The target was a sulfotransferase family protein from Actinomycetes, or possibly one domain of it.

Target sequence: MTERQPDLLALWCVPRSRSTAFERAMYERGDFLVVHEPFSRVCDFGTAEVAGRTCTGQEQVMAALADAAADRPVFFKDTTDFALDRLAADPAFLKRCRHAAMVRNPRDTVRSHLRMQPDATSAAMGFGHLWDIVSTVTSSGLPMHLVDGDRVAGDPETEMRRYCAAMDIAFLPESLAFRKEPPPSWRATGRWHAGASESSALGAAPAGKGTLPDELERTAAAFERDQLPYYELITAALGRDGDHEPEVP

Starting minibinder sequence: SKLKEMLNEKSKHLLGEDDEIELVRALAKHIRELRRYAKKNPEEKEAVKAAIITLISIFNAFKKEVARRNQ

Here is the predicted structure of the unmutated complex.
């Protein structure tokens, strides 16, 4: 009897999309090895630990994730505030993963990001880099699921059920309540994850204030303008049930 | 035949050489129109999927060419 390969689940996320809270829910399941932002850690710190392996480049991260997934189910998420240039060069890794993209409306993600990092660039808001991944995966003929960070906040159970169905994994209701200690891997980036680390459930993080100093608000408006078309493109390409533009008669 | 006409017209509009943001908006609009067509014509679902991939490929090729020219 042929056994199904263990799952390798990839969640590609714009920064500030509630992706770490979503990752926490996957961690609460207990059946996945959860790997936190291994590509970003290489980018930010020069190295990442993936299932006990030290990685210093994107190719090494991909190899380590695939190797870990040979032994057990693996979930990882990463953020797109930088380009993942090496992903397109590894079609075997792309085929090995089941892919999801995670977005949130850029009005909120841009302001949240600038509040944390006032000198961030428009590109670091991540929608263009996420589009590069989406287009690579979809033009390879591979399916890709869309996780909507706004819907995760409003109806976390429905959004998680949709994700689990798309990834062909069981929905576990207990995963929505955060009872375990936060993953140890979050310590180096704890400032960025405070909402997810302090919450008791998926979707329970307190609403943040959206106000910025006037100078940053002008920057935010400009970045939102640059990012919104890519947000619209990603959601159009992956599809979102019930999302319709008004028809003109 | 109608799907082919739609794809041809949307490809011409996308290749009108607007700036990157205008092209991104146009592509999103065309993909949504193709998805609406597939809902009304379920037998064309796979052809529409192929058409969307084709539009994405055209856009990506154009974006690469613009980047190359701006080096």

Every structure and binding outcome described here was predicted by computation, and none was measured.

## Variant 1: R36K and K63H

With R36K in helix 2 and K63H in helix 3, the binder scored below the starting design. K63 had formed a salt bridge with target D132 and a hydrogen bond to target Y230, whereas the shorter, mostly neutral histidine only grazed Y230. Binder I31 also lost contact with target A237. Neither residue at position 36 engaged the target steadily, making K63H the likelier cause.

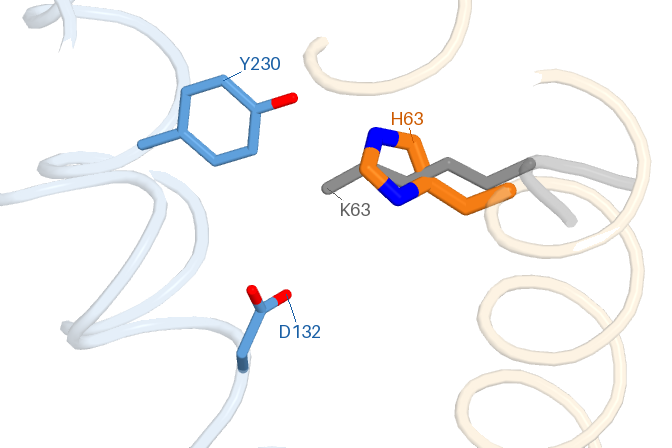
K63H near target D132 and Y230, with the old side chain in gray, the new one in orange and target residues in blue. Only one of the repeated predictions is pictured each time, with dashes for its possible hydrogen bonds; the text follows the consensus of the predictions, so the two can differ.

## Variant 2: R32K

The replacement R32K in helix 2 left predicted binding about the same, and the starting design remained the running best. Lysine lay against target A236 as arginine had. Both offer a long aliphatic stem with a positive tip, so the guanidinium group itself appeared dispensable.

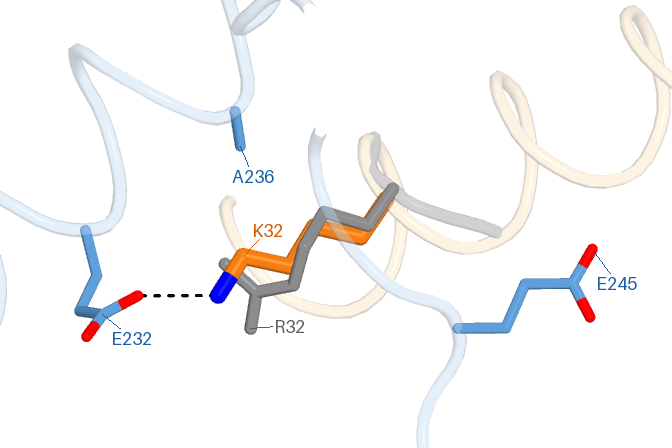
R32K with target E232, A236 and E245.

## Variant 3: K63F

K63F was predicted to diminish binding. Phenylalanine has neither a charge nor a hydrogen-bonding group, and the links to target D132 and Y230 gave way to a glancing touch on Y230. Binder F59 and I31 also lost their contacts with target W131 and A237, respectively. New interactions elsewhere, including a salt bridge from binder R25 to target E232, evidently did not compensate.

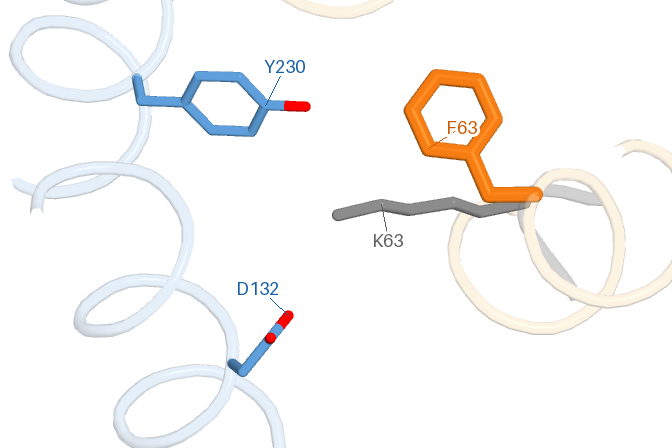
K63F with target D132 and Y230.

## Variant 4: R36K

On its own, R36K scored level with the running best and was not kept. Neither side chain held a steady contact with the target. This result pointed to K63H as the source of the predicted loss in variant 1.

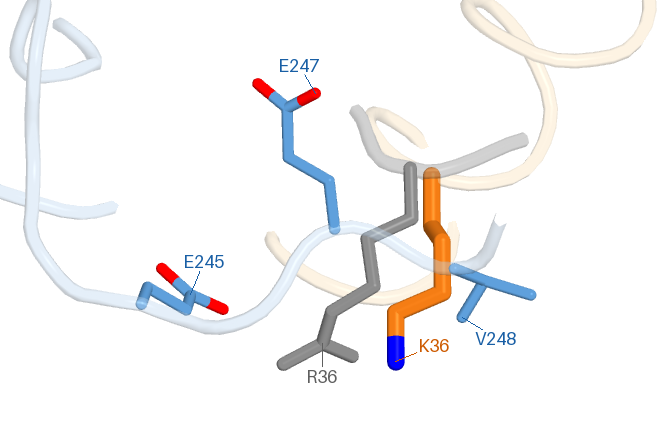
R36K with target E245, E247 and V248.

## Variant 5: R25V and F59I

The modelled interaction got weaker when R25V in helix 2 was paired with F59I in helix 3. Valine gave up the contact that R25 had made with target P229. Isoleucine stayed against target W131 and also reached L233, but binder L27 lost L233, and binder E20 and V24 lost target Y230. Exchanging a flat ring for a branched chain may have disturbed the neighboring packing, although the effects of the two replacements could not be separated.

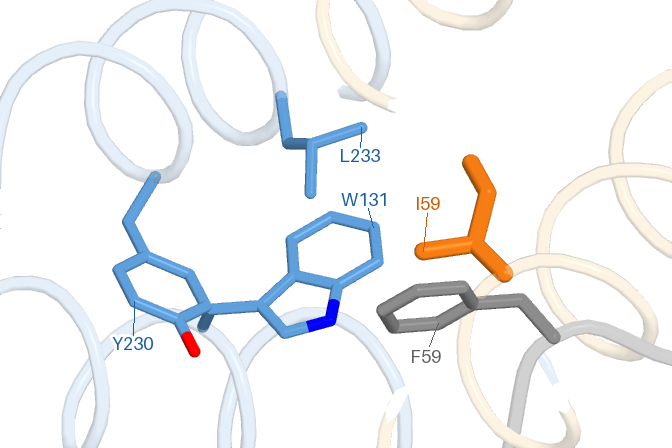
F59I with target W131, Y230 and L233.

## Variant 6: R32H

R32H brought a predicted loss. Histidine still rested on target A236, but the adjacent binder residue, I31, no longer met target A237. Since lysine had been tolerated here, the position seemed to prefer a long, flexible, positive side chain to a compact ring, perhaps because of the acidic target residues nearby.

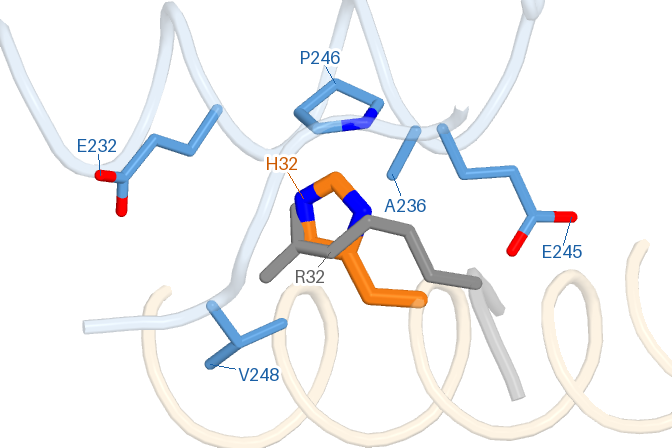
R32H with target E232, A236, E245, P246 and V248.

## Variant 7: E20M

E20M, in helix 2, made no appreciable difference to predicted binding and was not retained. Glutamate had accepted a hydrogen bond from target Y230, which methionine merely brushed. That bond was probably worth little, as is common when water can satisfy the same polar groups.

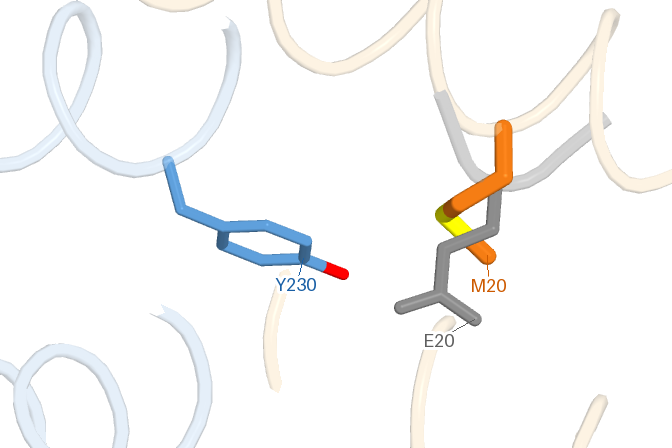
E20M with target Y230.

## Variant 8: I53T

The variant carrying I53T in helix 3 scored below the running best. Isoleucine had made only light contact with target T138 and S139, and the smaller, more polar threonine made none that lasted. Even marginal nonpolar cover may have mattered, or threonine may have supported the helix less well; the contacts alone did not settle this.

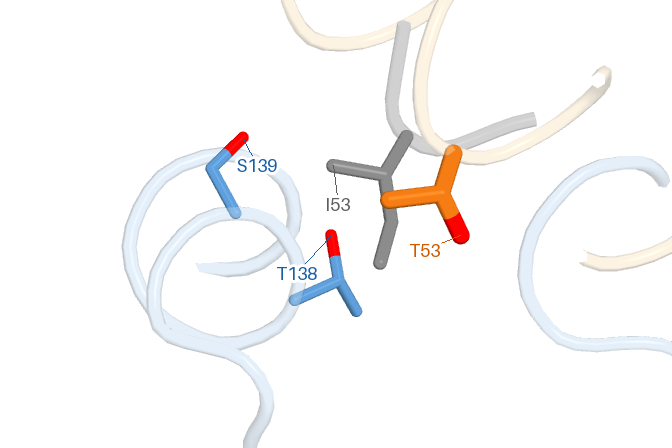
I53T with target T138 and S139.

## Variant 9: N60V

N60V in helix 3 produced a large predicted gain, and this variant became the running best. Asparagine had formed a hydrogen bond to S135, on a target helix, and valine instead fitted against the same serine through nonpolar contact. An amide must shed water to enter an interface, and its hydrogen bond may not have repaid that cost. Valine plausibly extended the hydrophobic surface formed by binder I56 and F59 over target W131 and S135.

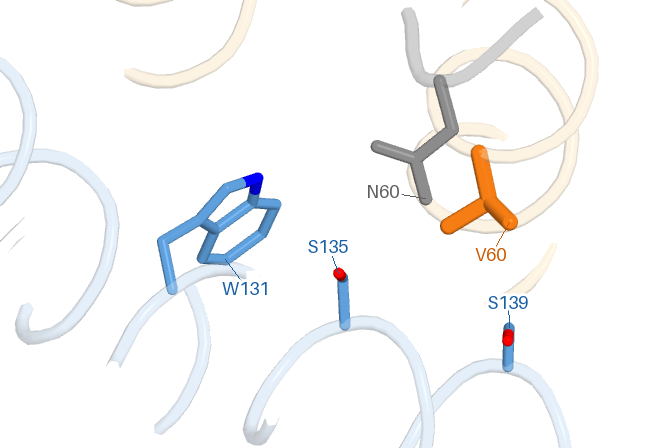
N60V with target W131, S135 and S139.

## Variant 10: R35K and T54V

Together, R35K in helix 2 and T54V in helix 3 were predicted to boost binding, and both joined N60V in the running best. R35 had donated hydrogen bonds to the backbone of target A236 and A237; lysine kept these and also reached the backbone of G239. A target helix ends here, and the exposed carbonyls at such an end suit a positive donor. Binder I21 meanwhile shifted from target P229 to Y230. Position 54 had no lasting target contact before or after, but could have acted through the binder's fold, so the credit belonged to the pair.

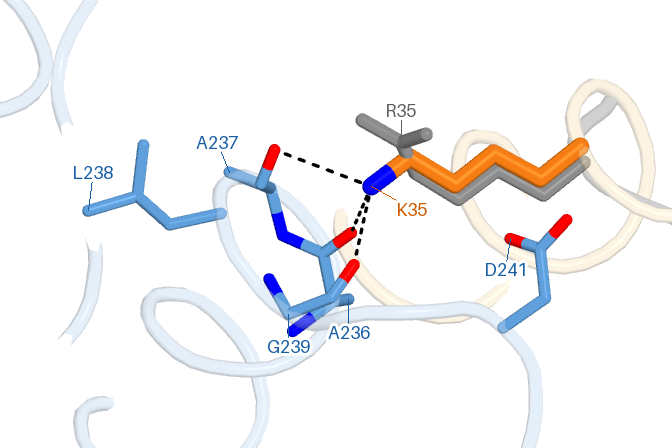
R35K with target A236, A237, L238, G239 and D241.

## Variant 11: S57E

With S57E in helix 3, the modelled interaction became weaker. Serine had scarcely reached target S139, while glutamate pressed against it. The closer contact may have been costly because it partly buried a carboxylate without providing a positive partner.

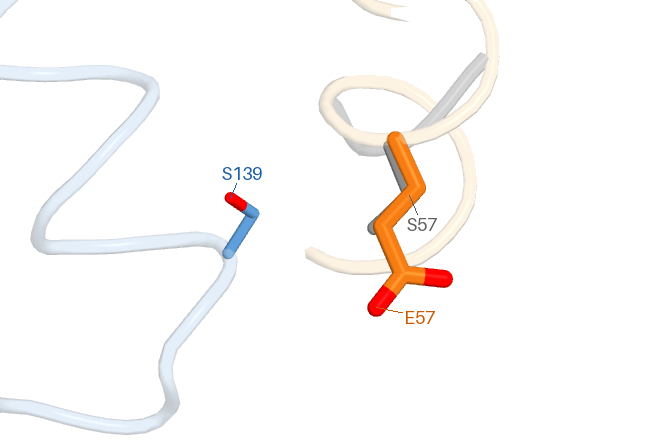
S57E with target S139.

## Variant 12: K39R

Predicted binding was essentially unchanged by K39R in helix 2, so K39 stayed. Lysine had lacked a steady partner, whereas arginine lay against target D241 and formed a salt bridge with E245. An ion pair at the rim of an interface can gain little over separately hydrated charges, which may explain the lack of benefit.

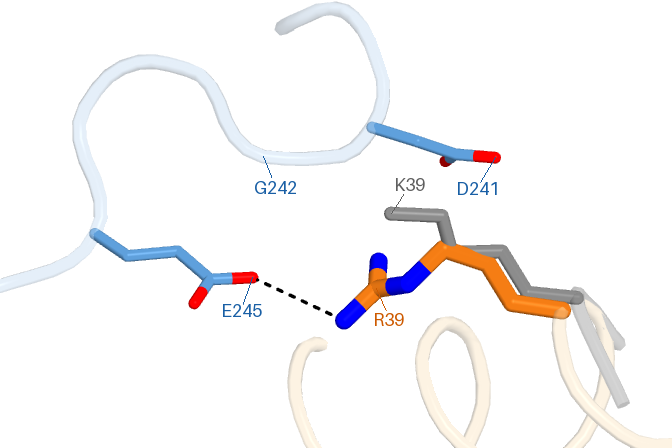
K39R with target D241, G242 and E245.

## Variant 13: E20D and K35Q

The helix 2 pair E20D and K35Q scored on a par with the running best and was not carried forward. The shorter aspartate lost the hydrogen bond to target Y230. Glutamine kept the backbone bond to target A236, gave up those to A237 and G239, and leaned against R240. A neutral donor therefore seemed workable at position 35, and the G239 bond looked less decisive than before. The salt bridge from binder K63 to target D132 also disappeared, suggesting that this bridge alone did not account for the earlier preference for lysine at position 63.

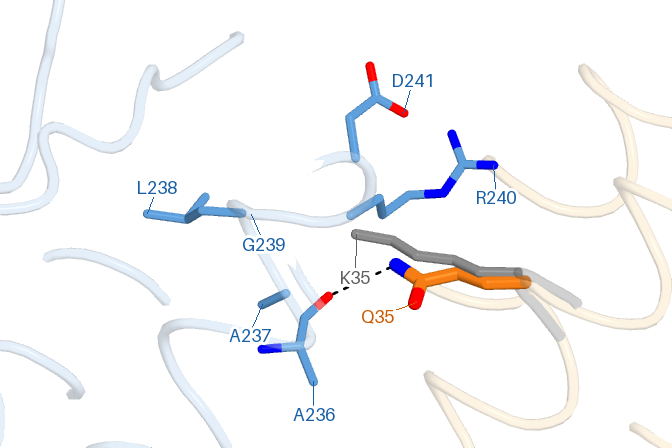
K35Q with target residues A236 through D241.

## Variant 14: V24Y and R25V

Combining V24Y and R25V in helix 2 led to a large predicted loss. Tyrosine met the same target residues as V24, namely P229, Y230 and L233, but binder E20 and I21 lost Y230, and binder L27 lost a contact it had by then made with target W131. The bulky ring may have wedged the surfaces apart. R25V again removed a contact with P229, and because it was also present in variant 5, tyrosine could not be given all the blame.

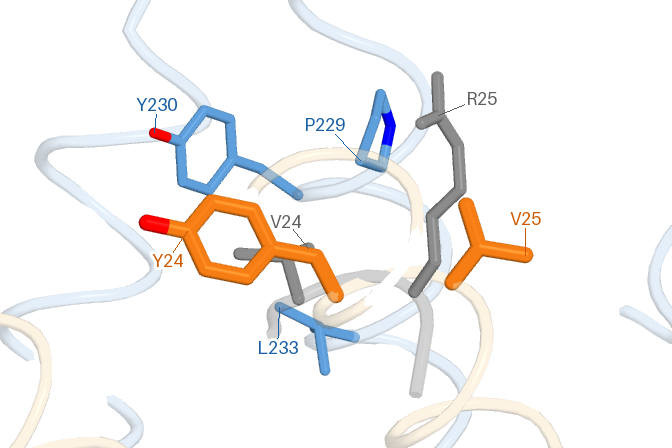
V24Y and R25V with target P229, Y230 and L233.

## Variant 15: E20Y and L27P

The variant with E20Y and L27P scored far below the running best. Tyrosine only skimmed target Y230, to which glutamate had hydrogen-bonded. L27 had spanned target W131 and L233, but proline retained only L233, while binder I31 and F59 parted from target A237 and W131, respectively. Proline lacks the backbone NH that a helix needs and probably distorted helix 2. The earlier tolerance at position 20 made L27P the stronger suspect, though it was not tested alone.

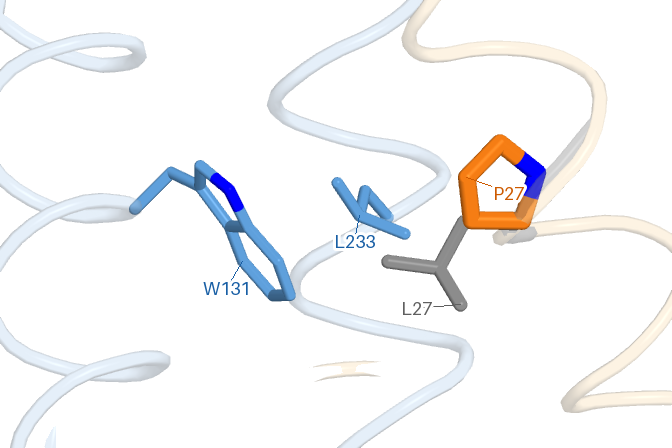
L27P with target W131 and L233.

## Variant 16: E17I

The modelled interaction grew stronger with E17I, in the loop before helix 2, and the replacement entered the running best. Neither glutamate nor isoleucine had a steady target contact, so the contacts did not explain the gain. Removing a negative charge might have eased repulsion from target D226, which E17 had approached in variant 1, or the loop itself might have been affected.

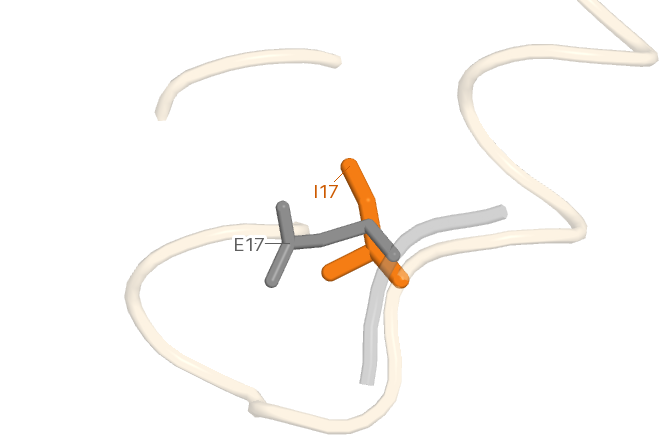
E17I, with no target residue close enough to be drawn.

## Variant 17: R32K and K39R

R32K and K39R together gave neither a predicted gain nor a loss, and the running best stood. In that design R32 touched target P246 as well as A236, and lysine kept only A236. At position 39, arginine traded a faint contact with target D241 for a salt bridge with E245. As in variant 12, that bridge brought no evident advantage.

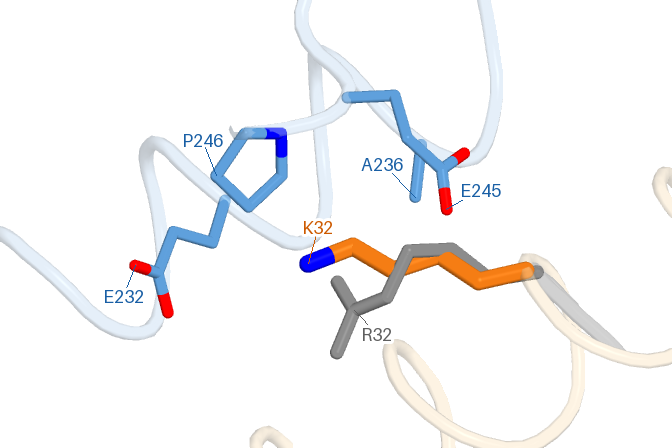
R32K from the paired variant, with target E232, A236, E245 and P246.

## Variant 18: R32K

R32K alone again scored about the same as the running best and was not adopted. Lysine preserved the contact with target A236 and dropped the one with P246, in a target loop, which thus appeared to contribute little. This also made it unlikely that sizeable opposing effects had cancelled in variant 17.

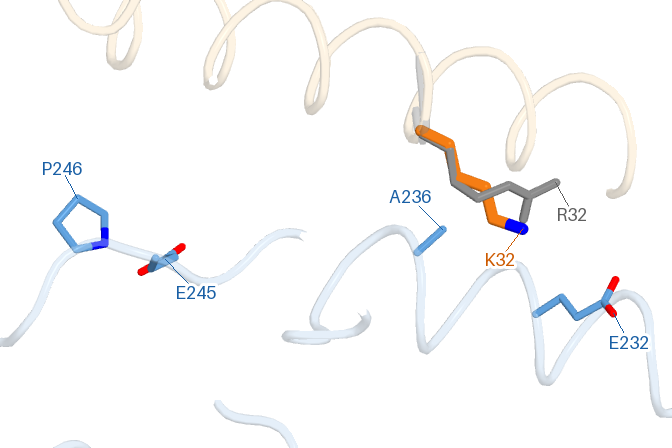
R32K alone, with target E232, A236, E245 and P246.

## The final design and the target's preferences

The best design overall was variant 16, carrying E17I, R35K, T54V and N60V. It scored far above the starting design, and its interface was predicted with confidence.

Final sequence: SKLKEMLNEKSKHLLGIDDEIELVRALAKHIRELKRYAKKNPEEKEAVKAAIIVLISIFVAFKKEVARRNQ

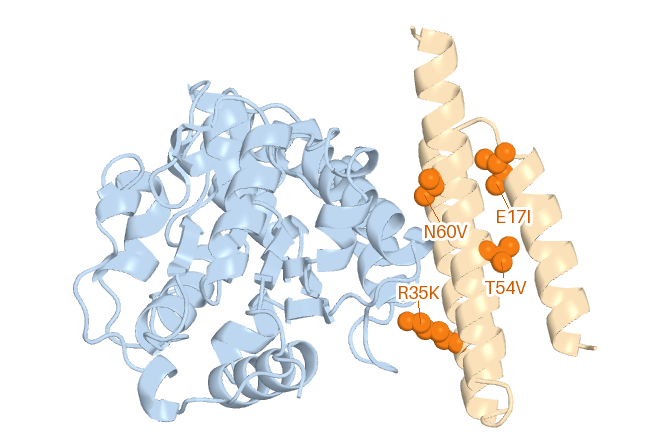
The whole final complex, with the target in pale blue, the binder in pale orange and the side chains that differ from the start as orange spheres.

The predictions favored a binder that laid a closely fitting nonpolar face across the target's helices. On binder helix 2, I21, V24, L27, A28 and I31 covered target W131, P229, Y230, L233, A236 and A237. On helix 3, I53, I56, F59 and V60 covered target W131, S135 and S139. The clearest single preference was for valine over asparagine at position 60, and isoleucine was preferred to threonine at 53.

Around this face, the predictions favored lysine at binder position 63 near target D132, arginine or lysine at 32, and a hydrogen-bond donor at 35 facing the target backbone around A236. Lysine at 35 was favored in combination with valine at 54, and isoleucine was preferred to glutamate at loop position 17. Position 20 tolerated the loss of its hydrogen bond, and 36 and 39 accepted either lysine or arginine.

The predictions disfavored histidine at 32, histidine or phenylalanine at 63, and glutamate at 57. On the evidence of paired replacements only, they also argued against a bulky ring at 24, proline within helix 2 at 27, and exchanging the long R25 or the aromatic F59 for a smaller branched side chain.